Client: Which surface of the target does the binder cover?

Consultant: A stretch of helices and the connecting loop on the J domain of the DnaJ protein ERDJ2B, from Arabidopsis thaliana. The structures and binding effects we discuss are computed, not measured in a laboratory.

Client: The target sequence is: EPFGILGLEPGASDSEIKKAYRRLSIQYHPDKNPDPEANKYFVESIAKAYQALTDPLSRENFEKYG

The starting antibody Fv is: VH: EVQLQQSGAELVKPGASVKLSCTASGFNLTSSAIHWVKQRPEKGLEWIGRINAKDGYTKYDPKFQDKATITADTSSNTAYLQLSSLTSEDTAVYYCAGRRKDLRLYWGQGTTLTVSS VL: DIQMTQSPASLSASVGETVTITCRASGNIFGLLAWYQQKQGKSPQLLVYNADDLKDGVPSRFSGSGSGTQYSLKINSLQPEDFGSYYCQHDFILPLTFGGGTKLEIK

Backbone model:
């Protein structure tokens, strides 16, 4: 689920994860996309998926439990 | 070359209003969001607000909501910051900063506003 | 709205020392934090974006780190040109607020 939200295959490298997140943060940036639903999607989905894959505890939980 | 050229220094009296300008060269204003930042001596940088020049949508920090009005004129490629009911607290350097497609802010040189009797 | 709390407000250090400046956000900003350096009479200059990405041309003695609500800028082996003011700013949601700043002075 977190990989899919970032447009990645499971097993993507940390570098690929960071790059995907940076590209998406540009696309949904409030200076680029003033739509409140786009900002809500970024906050609730994309940013949380990134945190899930880059925080060691969150990443360990995802890998164990899905 | 990307540049933001700001209007010259202003000396104004308390109670007046002032309109500061920020003209883009090297890019179209409609491809950018223009941010305004206040800096008083010893107070640091304060974000005032921004305008998305394409659609005119603005957002302000609440403490500037009743002080500042940000507008843009796409035909002259210029953004404006209007400050009303000036007091000595409004004495500061005001920067504009343009959001480019790499999402970095490109800063103007600043305009010094002095509010004095 | 997200508020940034920056510390210390001022810092005295000698050339060659290592210093750390911190910023705390009132809510998660998911690594979308920039650090700026400002010299007297000049516009702010970007040092670090996205918490830990160094802008091209910035010396490698600068580094950023952090996640969630806690972020730091570290300056190793201070040089004379590093003295000035430093600001963090989140770049997550509007309003894009700054930290209160840190004035770094030569001891």

Consultant: Numbering runs sequentially along each chain. Binder residues carry VH or VL; all others are the target's.

Client: True or false: VL Leu94 to Val, in CDR-L3, changes binding very little.

Consultant: False; predicted binding deteriorates. Valine is shorter and may lose reach, but neither it nor the starting design gives a reliable pose to check.

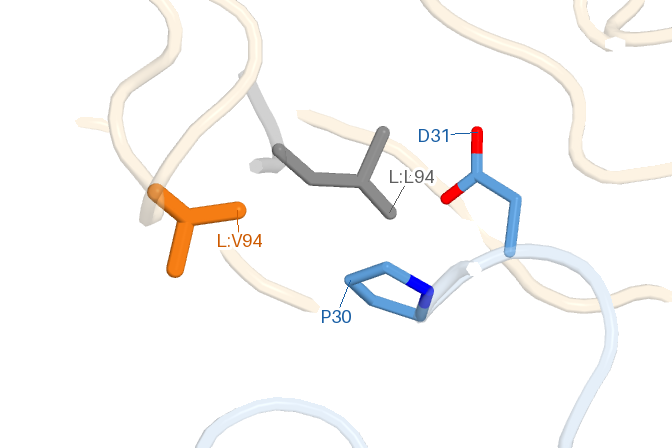
VL Leu94 to Val near Pro30 and Asp31, with the old side chain gray, the new one orange and target residues blue. Here and below, any dashes link polar atoms that lie close in one sampled model; only those that persist from model to model count as bonds in the text.

Client: Does VL Leu94 to Ile bring stronger binding?

Consultant: No, modelled binding weakens, again without a trustworthy pose. Isoleucine matches leucine in size but, like valine, branches next to the backbone, so shape may be what matters.

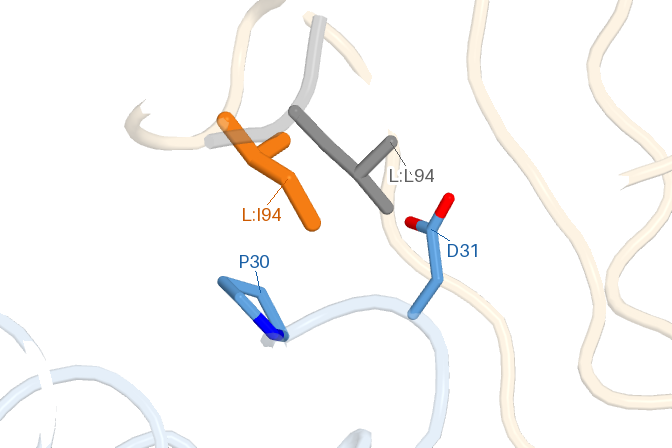
VL Leu94 to Ile, with Pro30 and Asp31.

Client: Does VL Leu32 to Ile, in CDR-L1, weaken or strengthen the grip?

Consultant: Neither; the predicted grip is essentially unchanged. The same swap seems tolerated here, though the pose stays too uncertain to say why.

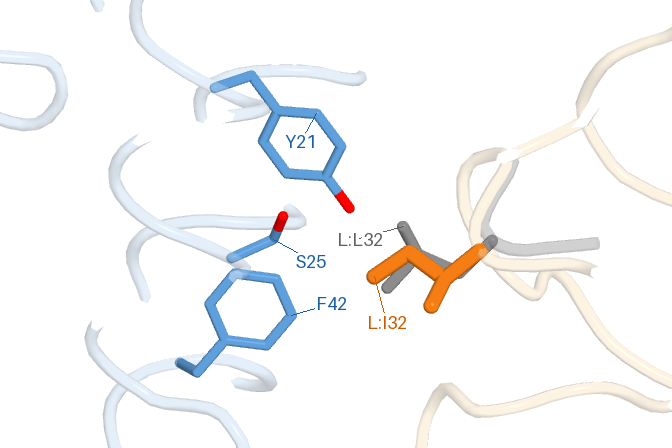
VL Leu32 to Ile, with Tyr21, Ser25 and Phe42.

Client: True or false: VH Asn52 to Gln, in CDR-H2, makes little difference.

Consultant: True, as computed. The longer amide hydrogen-bonds to the backbone of Pro30, where the start offers no dependable contacts to compare. That brings no clear gain, so the start remains the running best.

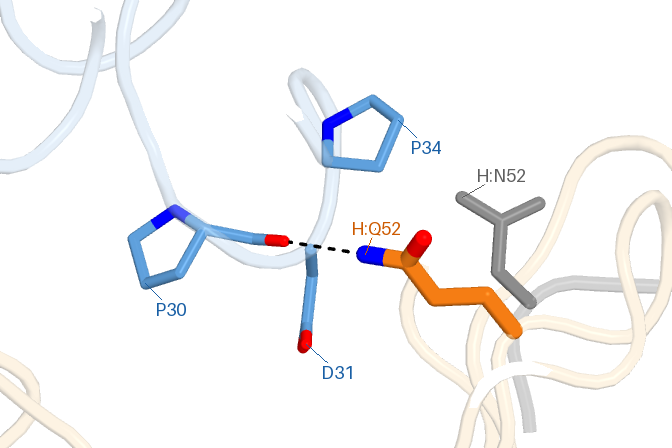
VH Asn52 to Gln, with Pro30, Asp31 and Pro34.

Client: Do VL Phe30 to Tyr, in CDR-L1, and VL Asp91 to Leu, in CDR-L3, together strengthen binding?

Consultant: No, binding is predicted to weaken. One adds a hydroxyl and the other removes a charge. With no settled pose, this variant alone cannot assign blame.

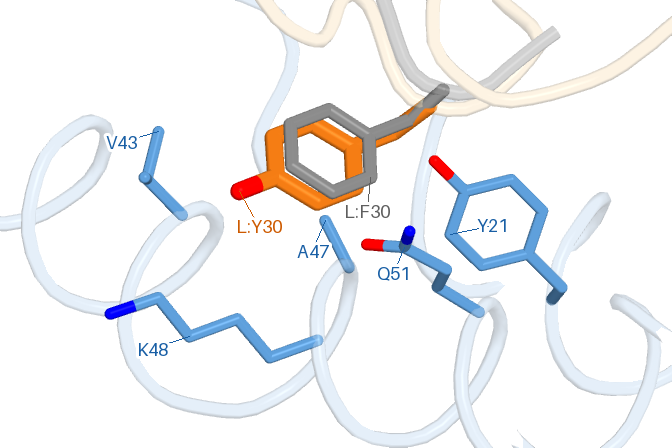
VL Phe30 to Tyr, with Tyr21, Val43, Ala47, Lys48 and Gln51.

Client: How does VL Asp53 to Phe, in CDR-L2, affect the grip?

Consultant: It weakens the modelled grip. The pose is unresolved, but losing an acid could be costly against a target rich in lysine and arginine.

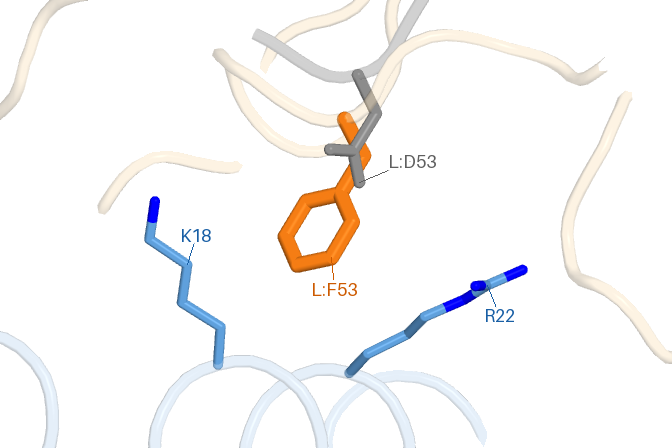
VL Asp53 to Phe, with Lys18 and Arg22.

Client: True or false: VH Lys101 to Glu, in CDR-H3, changes binding very little.

Consultant: False; predicted binding improves, and this becomes the running best. A credible pose emerges, with the glutamate just brushing Lys32. So light a contact explains little, but reversing the charge may relieve repulsion between the lysines.

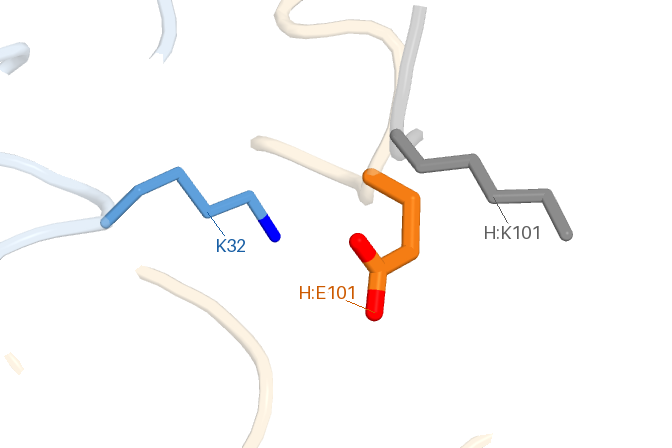
VH Lys101 to Glu, with Lys32.

Client: Does VL Phe30 to Tyr, without the VL Asp91 edit, beat the running best?

Consultant: No; computed binding matches it, and the edit is dropped. Both rings rest against Ala47 and Gln51, and the tyrosine variant adds a backbone hydrogen bond to Tyr21 without benefit. This casts suspicion on VL Asp91 to Leu in the earlier pair, although the background differs.

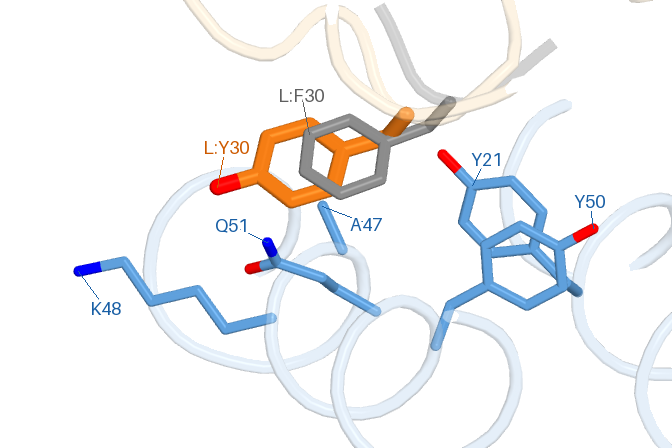
VL Phe30 to Tyr, with Tyr21, Ala47, Lys48, Tyr50 and Gln51.

Client: Does VH Glu101 to Tyr loosen or tighten the grip?

Consultant: It loosens the predicted grip. The glutamate grazes Lys32, whereas the tyrosine leaves the pose in doubt. A neutral ring repels no lysine, so the acid itself may help.

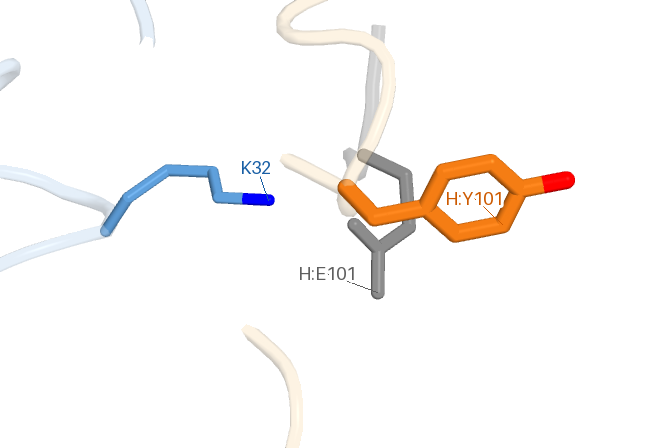
VH Glu101 to Tyr, with Lys32.

Client: True or false: VH Leu103 to Tyr, in CDR-H3, plus VL Leu32 to Thr changes little.

Consultant: True in the model, so neither is kept. The tyrosine retains leucine's packing on Ile26 and His29 and reaches Lys32, while VH Arg50 gains a hydrogen bond to the Pro30 backbone. The smaller threonine loses Phe42 and only skims Tyr21. Gains and losses may cancel.

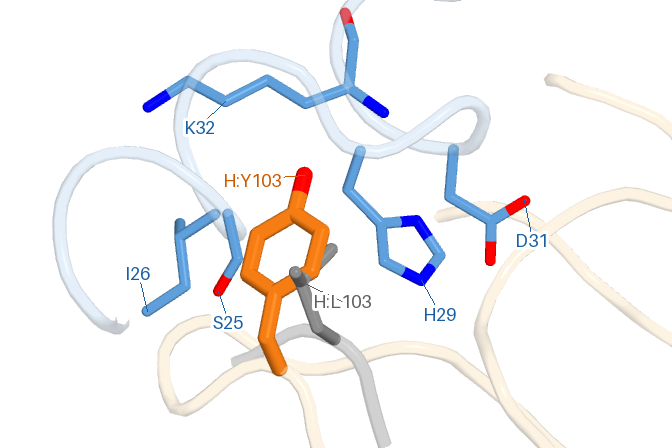
VH Leu103 to Tyr, with Ser25, Ile26, His29, Asp31 and Lys32.

Client: Does VH Ala33 to Ser, in CDR-H1, bring stronger binding?

Consultant: No, expected binding weakens. Alanine's methyl sits against Asp31, and with serine the pose becomes unreliable. Perhaps the spot is too snug for an added hydroxyl.

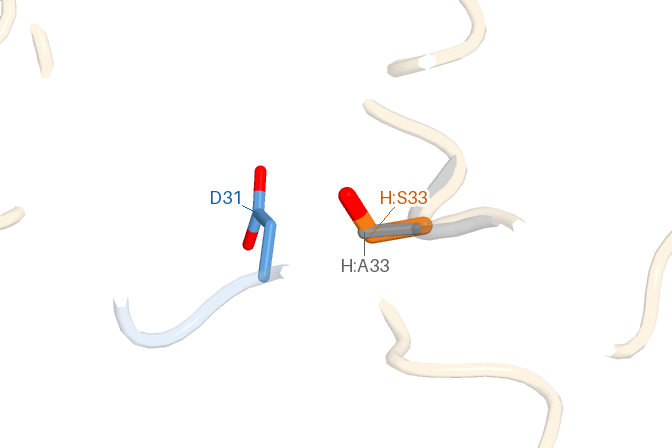
VH Ala33 to Ser, laid onto the earlier design's pose, with Asp31.

Client: What does VH Asn52 to Leu do to the grip?

Consultant: It strengthens the predicted grip, giving a new running best. Asparagine's hydrogen bond to the Pro30 backbone gives way to packing on Asp31 and Pro34. VH Arg50 now bonds to that backbone, VL Asp91 meets His29, and VL Leu94 meets Pro30. Since glutamine brought no gain, nonpolar contact with the proline ring seems more useful here than an amide.

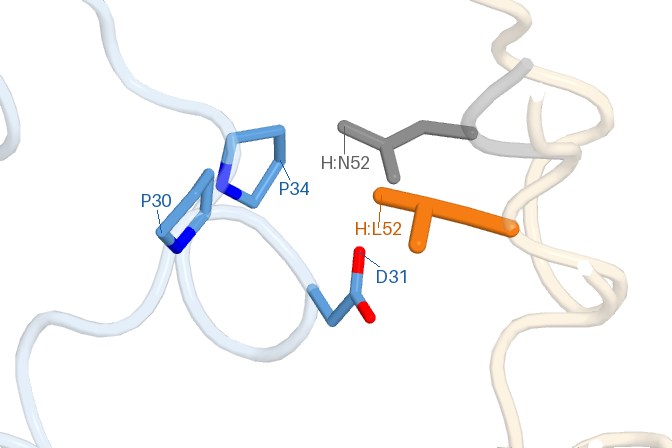
VH Asn52 to Leu, with Pro30, Asp31 and Pro34.

Client: True or false: on this new background, VH Glu101 to Tyr changes binding very little.

Consultant: False; computed binding deteriorates. Both side chains merely graze Ile26 and Lys32, so contacts don't explain it. Longer-range attraction to the acid would fit all the residues tried here.

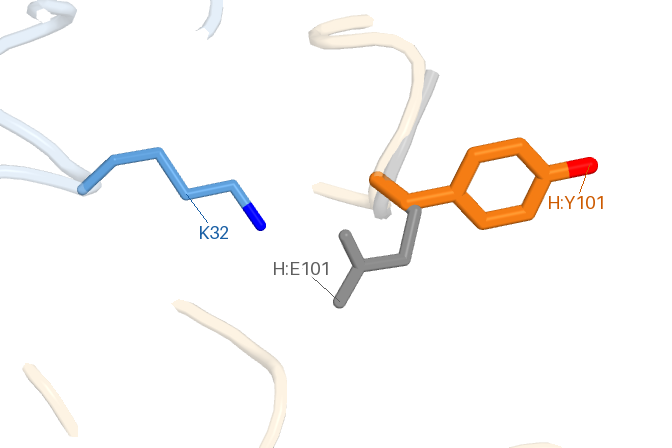
VH Glu101 to Tyr, with Lys32.

Client: Does VH Arg99 to Gly, in CDR-H3, with VL Leu32 to Tyr bind more strongly?

Consultant: No, predicted binding weakens greatly, and no convincing pose remains. Glycine cannot replace the arginine's salt bridge with Asp31 or its packing on His29 and Asp31. Tyrosine may also crowd the spot where leucine meets Phe42. Either could be responsible.

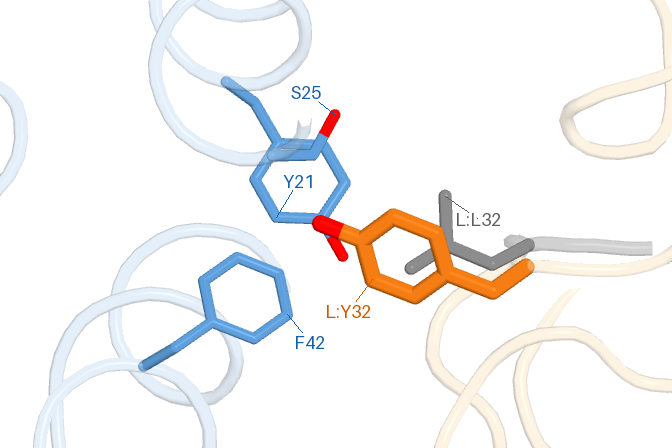
VL Leu32 to Tyr, laid onto the earlier design's pose, with Tyr21, Ser25 and Phe42.

Client: Do VH Ala33 to Val and VH Leu103 to Tyr weaken or strengthen the grip?

Consultant: They sharply weaken the modelled grip. Alanine's contact with Asp31 and leucine's with Ser25, Ile26 and His29 give way to an uncertain pose. This tyrosine was tolerated in another pairing, and serine at VH 33 also did worse, so I suspect the valine's bulk, though it is not isolated.

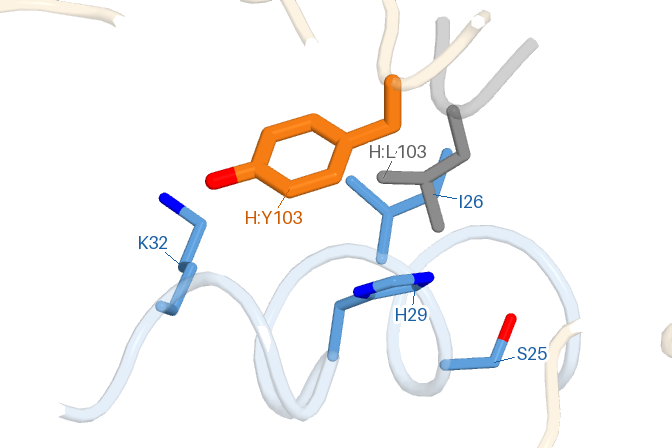
VH Leu103 to Tyr, with Ser25, Ile26, His29 and Lys32.

Client: True or false: VH Leu103 to Met with VL Leu96 to Tyr, in CDR-L3, changes little.

Consultant: False; predicted binding improves, and both are kept. Flexible methionine holds Ile26 and His29 but gives up Ser25. At VL 96, leucine has no lasting target contact, whereas tyrosine lies against His29, Pro30 and Asp31 and hydrogen-bonds to Asp31. VL Leu32 also gains Ser25, and VL Asn50 gains packing and a backbone hydrogen bond with Arg22. The tyrosine looks the likelier contributor, but neither edit appears alone.

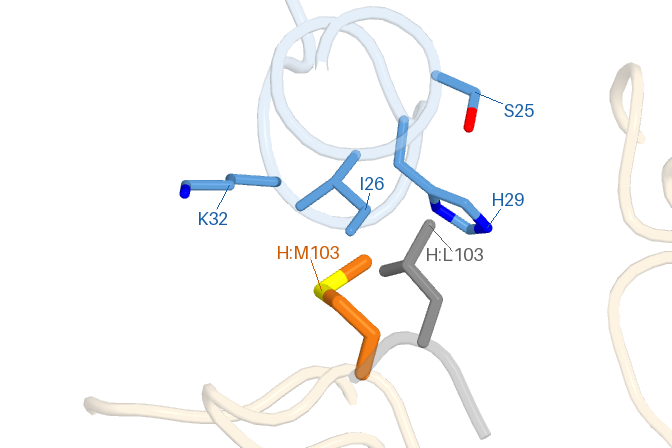
VH Leu103 to Met, with Ser25, Ile26, His29 and Lys32.

Client: Which design is best overall?

Consultant: That last one, carrying VH Lys101 to Glu, VH Asn52 to Leu, VH Leu103 to Met and VL Leu96 to Tyr. It is predicted to bind far better than the start, with moderate confidence in its interface.

Its sequence is: VH: EVQLQQSGAELVKPGASVKLSCTASGFNLTSSAIHWVKQRPEKGLEWIGRILAKDGYTKYDPKFQDKATITADTSSNTAYLQLSSLTSEDTAVYYCAGRREDMRLYWGQGTTLTVSS VL: DIQMTQSPASLSASVGETVTITCRASGNIFGLLAWYQQKQGKSPQLLVYNADDLKDGVPSRFSGSGSGTQYSLKINSLQPEDFGSYYCQHDFILPYTFGGGTKLEIK

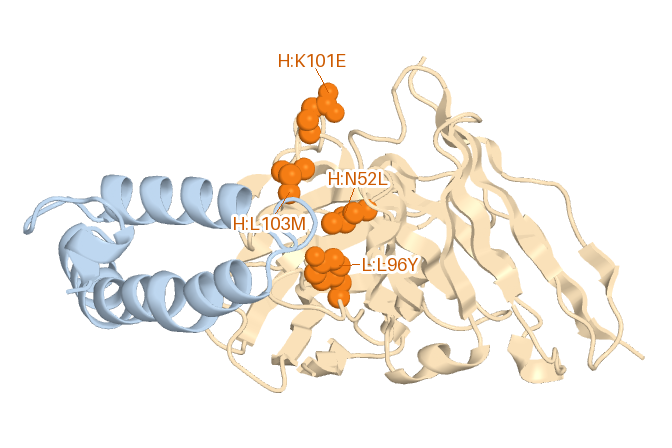
The whole final complex, with the target pale blue, the binder pale orange and side chains that differ from the start as orange spheres.

Client: So what does this target want from a binder?

Consultant: The predictions favor surrounding the His29, Pro30 and Asp31 loop. Asp31 takes salt bridges from VH Arg50 and VH Arg99 and hydrogen bonds from VH His35 and VL Tyr96, while VL Asp91 hydrogen-bonds to His29. Nonpolar or aromatic side chains cover the rest: VH Leu52 and VH Tyr57 on Pro34, VL Leu94 on Pro30, and VH Met103 on Ile26 and His29.

Along the helices, they favor VL Leu32 and VL Phe92 against Phe42, a ring at VL 30 against Ala47 and Gln51, and acids at VL 52 and VL 53 facing the basic patch of Lys18 and Arg22. Glutamate is preferred at VH 101, despite having no steady contact in the final design.

They argue against enlarging VH Ala33, lysine or tyrosine at VH 101, valine or isoleucine at VL 94, and phenylalanine at VL 53. Removing VH Arg99 or VL Asp91 also looks risky, though that evidence comes only from paired edits.